Q: What surface of the target does the binder cover?

A: The target is FAD synthase from Korarchaeum cryptofilum. The binder, an antibody Fv, covers one face of a helix, a neighbouring strand and the loop that follows it, and reaches other loops at the edges. All structures and outcomes here come from a prediction model, so real binding may differ.

Q: These are the starting sequences, with each chain numbered sequentially.

Target: MLEMGRRVMVAGTFDIIHEGHIKMLWSAKSLAGDDGELVVVVARDENVRKYKKREPILEESIRAYIVKNLKPVDRVVLGERDPIESVLKLRPDVIALGYDQWADENWLREELLKRGLNVEIVRLPRFGDSSSSSIVRRVIKLFCSSE

Binder: VH: QVQLQESGPGLVAPSQSLSITCTVSGFSRTSYGSNWVRQPPGKGLEWLGMILGGGFTIYNSALKSRLSISKDNSKSQVFLKMNSLHTDDTARYYCAREKTFTIVYWGQGTTVTVSS VL: DIVLTQSPASLSASVGETVTITCRASGNIYNNLAWYQQKQGKSPQLLVYYTSKLADGVPSRFSGSGSGTQYSLKINSLQPDDFGSYYCQHMWEGFTFGGGTKLEIK

Backbone model:
């Protein structure tokens, strides 16, 4: 018996894309199965400022355009101001959480269930040593060092 | 219940290549990843690499140049190939299947001895 | 890379005792730690995932805990069937195992 395809949701900033993002997105896509889809919710600039306390390097339209063109990604949407609203509108079968995200999976599952969504929550592995912060630090070292 | 069975050559000469087949039976979601792990005699576990449901592969960086992992979903088989064998590659080789990125199902393993 | 250091490397204990095995990560692994049991001559079996969640069929006398870089597996009221090797494992850059802890009957 073949398993039916699923809608998998991943949310994030996806600012400076690196190989870690690519591996993570392929991991998330694998949860969808052959007939399913991976939908990526790209955080709006306003939410990046609010939750990360800094400007994104690339504006939201550019970040979404880049993500839409990555091979594992089937669809991209910009996030709602309230992240729960993005989930309610998308109605995914699976929410894939980042490796380092604060983990109150039971609370999240119960909150969504109260609103009529029975969602599987899966934590993604992390691949690669790269991060947006480490790339920025290297750029500063290479181009802004005196002499 | 999910079962995994490794089939390999037993004895292989140094500098030759190793090929092991893992056959998966029972219920298994095709989106789950498959892993290869080895254990040298009297030593611990060493992860070799994985192949995701969609065919994307990730390898242990120390062994990456010598490894190839592939699969055939129609036969429910996963394959490991390792080139340029050394005597240090002597180990019990396991295939293992994950459930949402946690290794849950292990084969019985197959012993490969690399010796002239 | 994130390295896991298990201690002790070996441990002797009697049936009925309570033991604790530790696993220290070289960096924060955000509770993404699993524990496996391997009895002599057998394949590993999953005991605990995501620090403290018991795998199906694992008795409640096993418990996992920890956060950040410090993690533990506790085994209450050791049974004869609990002797063997224990490995911690994290999911940073694939699946990396600790060096193992051999639990022997005293």
């Amino acid at each position: 018996m073949l398993e039916m395809g699923r809608r998998v949701m991943v949310a994030g900033t996806f600012d400076i894309i690196h190989e870690g993002h690519i591996k993570m997105l392929w991991s998330a896509k694998s949860l969808a199965g052959d007939d399913g889809e991976l939908v990526v919710v790209v955080a709006r600039d306003e939410n990046v400022r609010k939750y990360k306390k800094r400007e994104p390097i690339l504006e939201e339209s550019i970040r979404a355009y880049i993500v839409k063109n990555l091979k594992p990604v089937d669809r991209v949407v910009l996030g709602e101001r309230d992240p729960i609203e993005s989930v309610l509108k998308l109605r995914p079968d699976v929410i894939a959480l980042g490796y380092d995200q604060w983990a109150d999976e039971n609370w999240l599952r119960e909150e969504l269930l109260k609103r009529g969504l029975n969602v599987e929550i899966v934590r993604l592995p992390r691949f690669g040593d790269s991060s947006s912060s480490s790339i920025v630090r290297r750029v500063i070292k290479l181009f802004c060092s005196s002499e | 219940q999910v079962q995994l069975q490794e089939s390999g050559p037993g004895l292989v000469a140094p500098s030759q290549s190793l090929s092991i087949t893992c056959t998966v039976s029972g219920f298994s979601r095709t989106s789950y990843g498959s892993n290869w792990v080895r254990q040298p005699p009297g030593k611990g576990l060493e992860w070799l690499g994985m192949i995701l449901g969609g065919g994307f592969t990730i390898y242990n960086s120390a062994l990456k140049s010598r490894l190839s992992i592939s699969k055939d979903n129609s036969k429910s088989q996963v394959f490991l190939k390792m080139n340029s064998l050394h005597t240090d590659d002597t180990a019990r080789y396991y295939c293992a299947r994950e459930k949402t990125f946690t290794i849950v199902y292990w084969g019985q393993g197959t012993t490969v001895t690399v010796s002239s | 890379d994130i390295v896991l250091t298990q201690s002790p490397a070996s441990l002797s204990a009697s049936v009925g005792e309570t033991v604790t095995i530790t696993c220290r990560a070289s960096g924060n692994i955000y509770n993404n730690l699993a524990w496996y049991q391997q009895k002599q001559g057998k394949s590993p079996q999953l005991l605990v995932y995501y620090t403290s969640k018991l795998a199906d069929g694992v008795p409640s006398r096993f418990s996992g805990s920890g956060s950040g870089t410090q993690y533990s597996l506790k085994i209450n009221s050791l049974q004869p069937d609990d002797f063997g090797s224990y490995y911690c494992q994290h999911m940073w850059e694939g699946f990396t195992f600790g060096g193992g802890t051999k639990l022997e009957i005293k």

The first step is light G94S, in CDR-L3, where the glycine only grazes target R126. How is binding affected?

A: Negatively, and by a lot, in the prediction. The model finds no reliable placement for the binder. Glycine may allow a backbone turn that serine strains.

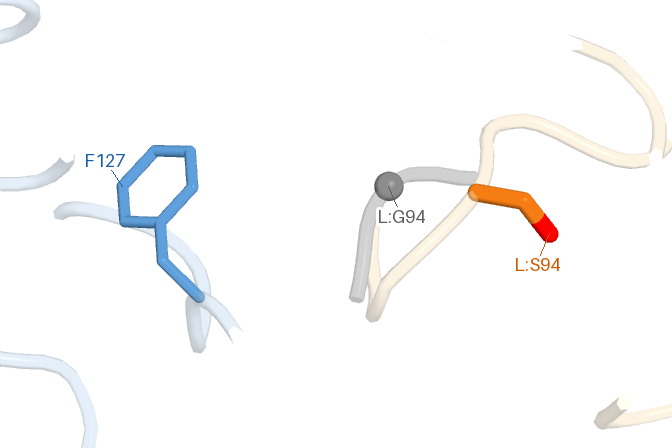
Light G94S beside target F127, with the old side chain gray, the new one orange and the target blue. Each close-up shows one of several predicted models, with close polar atoms joined by dashes; only those that persist from model to model count as bonds in the text.

Q: Light Y30, in CDR-L1, rests against target Y99 and D100. Tell me what Y30K does to affinity.

A: It lowers predicted affinity sharply, leaving no clear binding pose. Lysine could in principle pair with D100, but the ring's broad packing surface probably matters more.

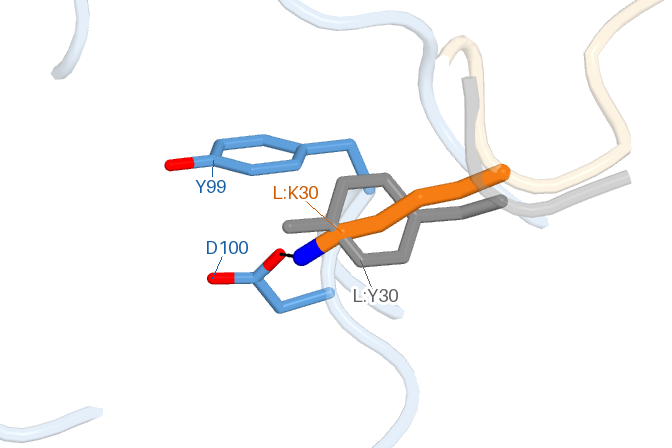
Light Y30K with target Y99 and D100.

Q: Heavy R29, in CDR-H1, packs against target E3 with a backbone hydrogen bond and lies near the like-charged R6. Is heavy R29K, together with light G94D at the glycine by target R126, an upgrade?

A: No, a large predicted downgrade, with the pose uncertain. Losing the glycine again is a plausible cause, though the lysine's share is unknown.

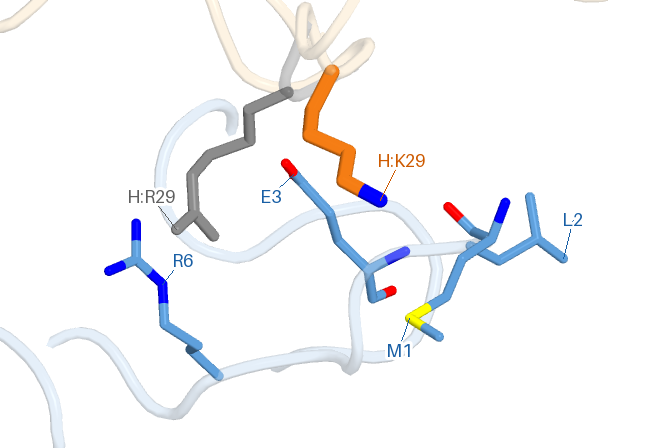
Heavy R29K with target M1, L2, E3 and R6.

Q: Light Y50, in CDR-L2, lies against target R123 and hydrogen-bonds to it. What's the verdict on Y50W?

A: Unfavourable, with weaker predicted binding, though the drop is milder than the earlier ones. No dependable pose emerges. Tryptophan is bulkier and lacks the hydroxyl that probably makes that bond.

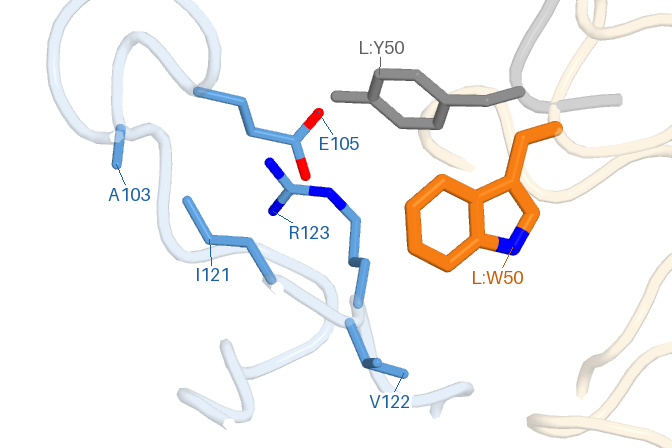
Light Y50W with target E105, R123 and their neighbours.

Q: Heavy F27, in CDR-H1, has no lasting target contact. Light N32, in CDR-L1, touches target Y99 and hydrogen-bonds to its backbone. With heavy F27A and light N32F, how would the binder fare against the best design so far?

A: Likely far worse, as the model cannot settle on a pose. Phenylalanine cannot make asparagine's side-chain hydrogen bond, and alanine may leave the heavy loop unsupported. Either could be responsible.

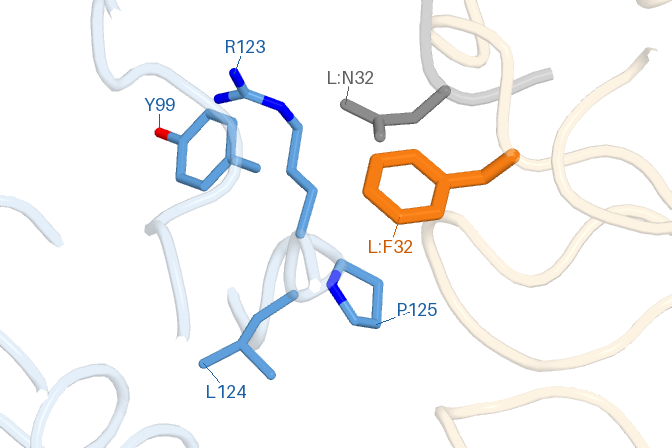
Light N32F with target Y99, R123, L124 and P125.

Q: Heavy T100, in CDR-H3, packs against target V122. Light E93, in CDR-L3, touches target G128 and bonds backbone to backbone with R126. Tell me whether heavy T100F with light E93S affects binding.

A: It seems to: predicted binding weakens greatly, and the placement is unclear. The ring may crowd V122, or the lost negative charge may matter.

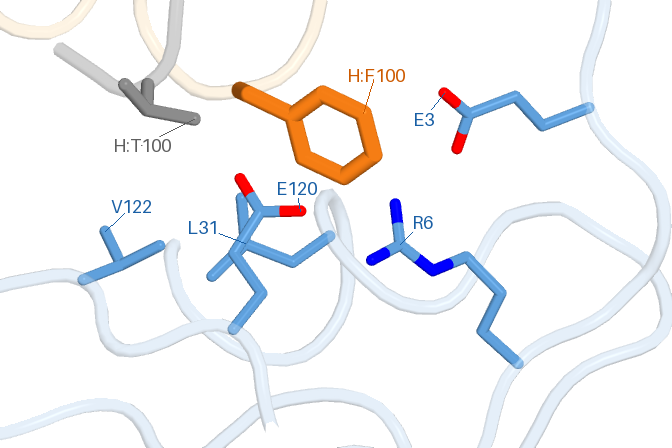
Heavy T100F with target R6, L31, E120 and V122.

Q: How is binding affected by light E93R alone, at that same contact with target R126 and G128?

A: Very negatively, the model predicts, with no trustworthy pose. Arginine can still make backbone bonds, so the likelier trouble is its bulk or a positive charge near R126.

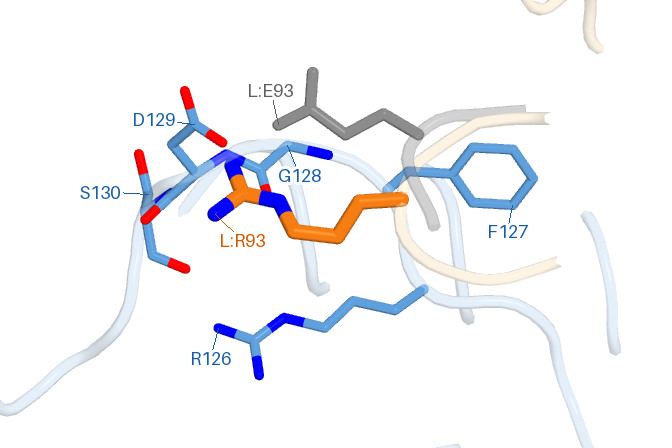
Light E93R with the target loop from R126 to S130.

Q: Heavy F101, in CDR-H3, nestles among target S27, L31, V122, L124 and P125. Light W92, in CDR-L3, packs against target Y99 and R126. What do heavy F101Y and light W92F do to affinity?

A: They lower it steeply in the prediction, and the pose is unresolved. A hydroxyl may fit poorly in that largely hydrophobic pocket, while the smaller ring at light 92 offers less surface. Their effects cannot be separated.

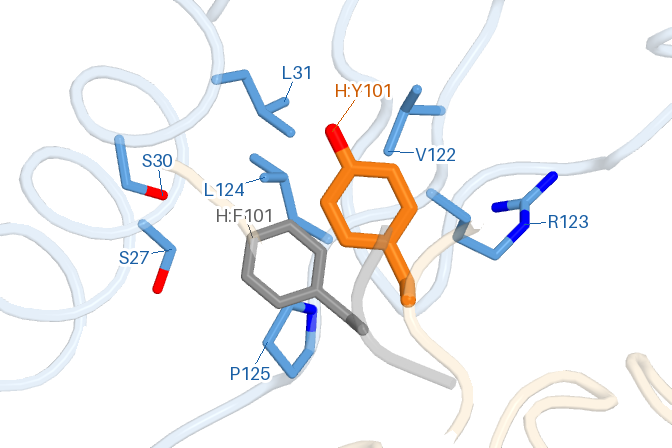
Heavy F101Y with target S27, L31, V122, L124 and P125.

Q: Heavy I58, in CDR-H2, touches target F127. Is I58W an upgrade?

A: No, it is expected to be a major downgrade, without a convincing pose. Two rings might stack, but there is probably too little room for tryptophan.

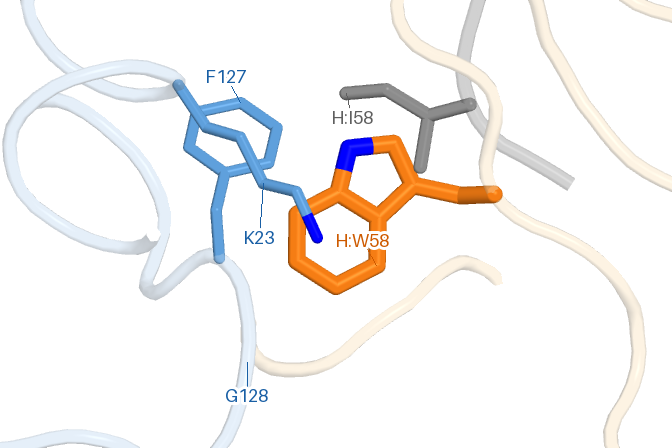
Heavy I58W with target K23, F127 and G128.

Q: Heavy L52, in CDR-H2, packs against target W26, and light I29, in CDR-L1, brushes target Y99. What's the verdict on heavy L52H with light I29M?

A: Favourable: predicted binding improves, making this the best design so far. Heavy H52 touches and hydrogen-bonds to target S27, while light M29 has no consistent contact. Heavy S31 gains packing with target S30, heavy F56 reaches target F127, and light E93 forms a salt bridge with target K23. Light N32 and E93 lose their packing on target Y99 and G128, respectively. The new polar contacts may explain the gain, but neither substitution can be credited alone.

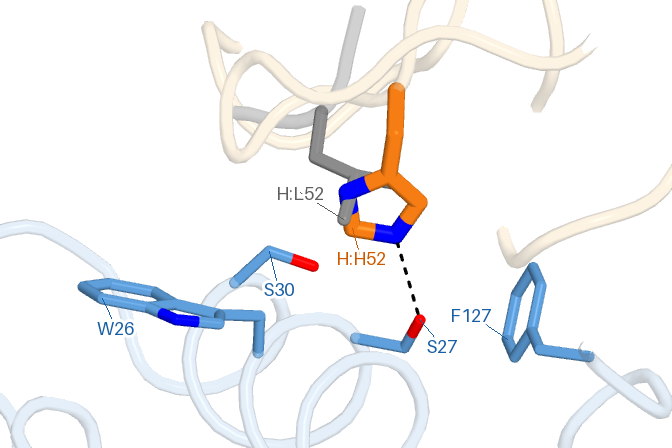
Heavy L52H with target W26, S27, S30 and F127.

Q: Light Y30 still lies against target Y99 and D100. Were this design to carry Y30K, how would it fare?

A: Likely much worse, again with no settled pose. The same result in two backgrounds strengthens the case that the ring matters.

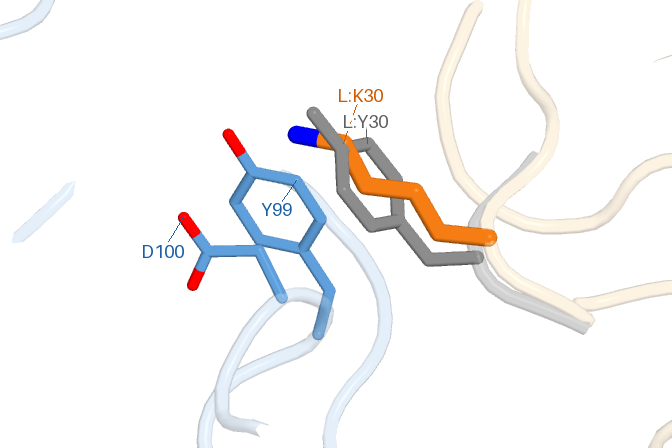
Light Y30K with target Y99 and D100.

Q: Heavy F56, in CDR-H2, contacts target K23, W26 and F127, and light W92 rests on target R126. Do heavy F56Q and light W92Y affect binding?

A: They seem to: modelled binding weakens greatly, and the binder has no definite position. Both reduce aromatic surface, which may cost packing on either side.

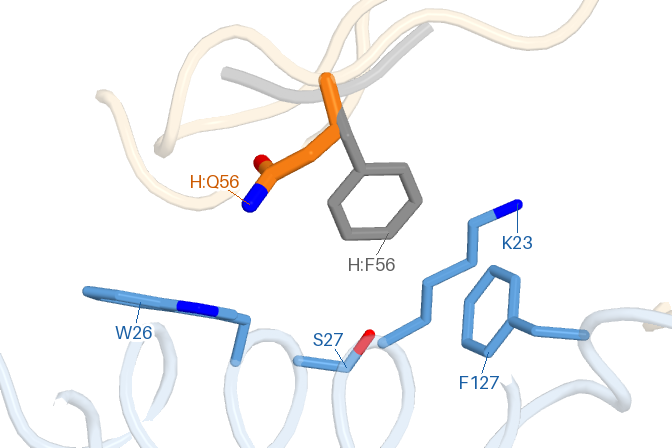
Heavy F56Q with target K23, W26, S27 and F127.

Q: Heavy F101 fills its pocket by target L31, V122 and L124, and light Y30 covers target Y99 and D100. How is binding affected by heavy F101L with light Y30N?

A: Negatively, by a wide predicted margin, with no reliable pose. Leucine may underfill the pocket, but losing the light-chain ring could be enough by itself.

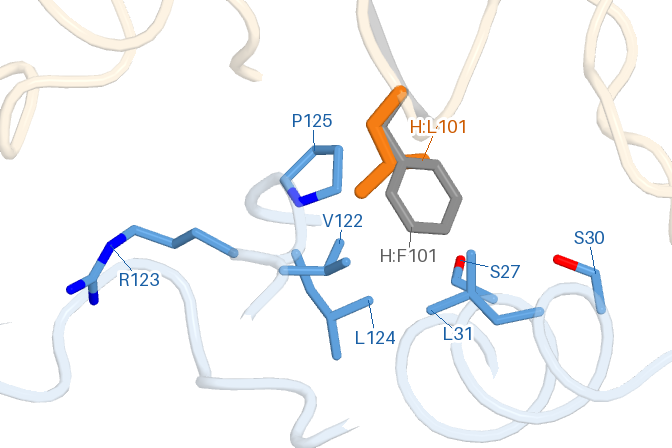
Heavy F101L with target S27, L31, V122, L124 and P125.

Q: Heavy I58 contacts target F127, and light M91, in CDR-L3, now just skims target P125. Tell me what heavy I58A with light M91R does to affinity.

A: It raises predicted affinity, and both substitutions join the best design so far. Heavy A58 makes no steady contact, while light R91 packs against target P125. Light E93 adds packing with target K23, and light W92 loses its packing on R126. Arginine's long side chain may reach the proline better, and alanine may ease crowding, which would fit the tryptophan result. Which helps more is unknown.

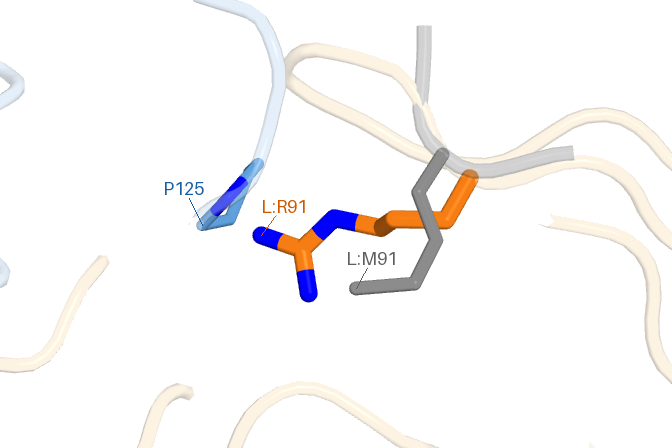
Light M91R with target P125.

Q: Heavy Y32, in CDR-H1, has no regular target contact, while heavy F101 still sits in its pocket. Is heavy Y32R with F101T an upgrade?

A: No, a severe predicted downgrade, with the pose in doubt. Small, polar threonine probably leaves much of the pocket empty, though the arginine may contribute.

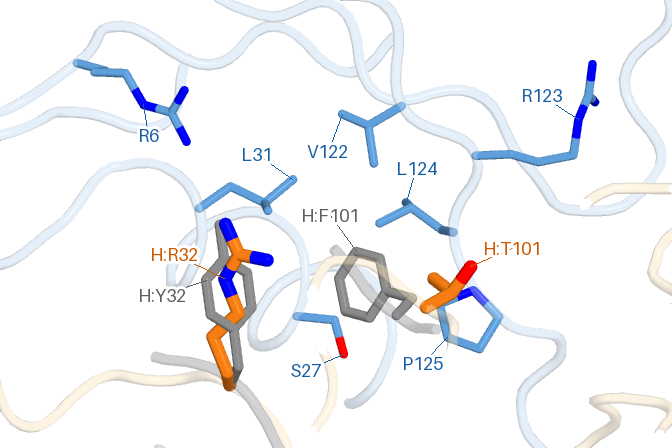
Heavy F101T and Y32R with target R6, L31, V122, L124 and their neighbours.

Q: Heavy T100 packs against target V122. What's the verdict on T100D?

A: Favourable: computed binding improves, and the substitution is kept. Heavy D100 still touches V122 but lies near the like-charged target E120, so its own contacts don't explain the gain. Light N32 regains its hydrogen bond to the target Y99 backbone, and light W92 bonds backbone to backbone with target R126. Light E93 loses packing with target K23 and a hydrogen bond to the G128 backbone. The binder may be settling slightly differently.

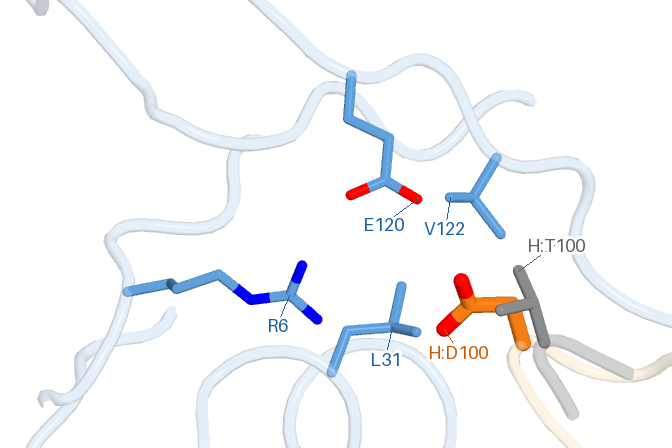
Heavy T100D with target R6, L31, E120 and V122.

Q: Which design is best overall?

A: The one carrying heavy L52H, I58A and T100D with light I29M and M91R. It is predicted to bind far better than the start, with a confidently modelled interface.

Final design: VH: QVQLQESGPGLVAPSQSLSITCTVSGFSRTSYGSNWVRQPPGKGLEWLGMIHGGGFTAYNSALKSRLSISKDNSKSQVFLKMNSLHTDDTARYYCAREKDFTIVYWGQGTTVTVSS VL: DIVLTQSPASLSASVGETVTITCRASGNMYNNLAWYQQKQGKSPQLLVYYTSKLADGVPSRFSGSGSGTQYSLKINSLQPDDFGSYYCQHRWEGFTFGGGTKLEIK

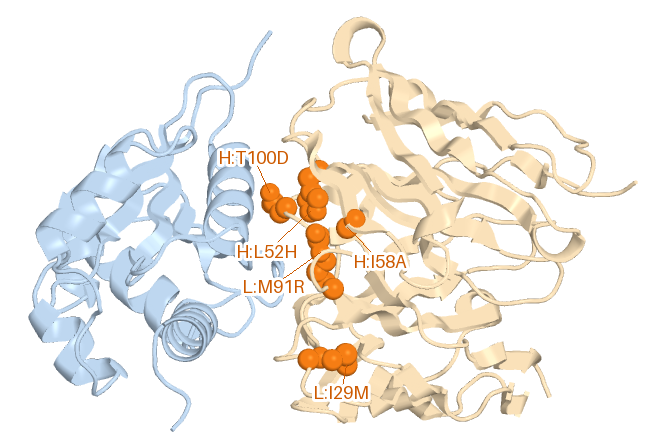
The final complex, with the target pale blue, the binder pale orange and the substituted side chains as orange spheres.

Q: What does this target want from a binder?

A: The predictions favour aromatic packing: heavy F101 in the pocket around target L31, V122 and L124, heavy F56 against target K23 and F127, and light Y30 over target Y99 and D100. The evidence is firmest for light Y30, since the other two change only in pairs.

Among polar contacts, they favour light Y50 at target R123, light N32 at the target Y99 backbone, and an acidic light E93 by target K23. Light W92 and E93 hold the backbone of target R126, while heavy R29 and light K53 form salt bridges with target E3 and E105.

They also favour aspartate at heavy 100 and, as pairs, heavy A58 with light R91 and heavy H52 with light M29. That histidine ends up against target F127, so its bond to S27 may not be essential. Keep glycine at light 94, and avoid tryptophan at heavy 58 or light 50 and a positive side chain at light 30 or 93.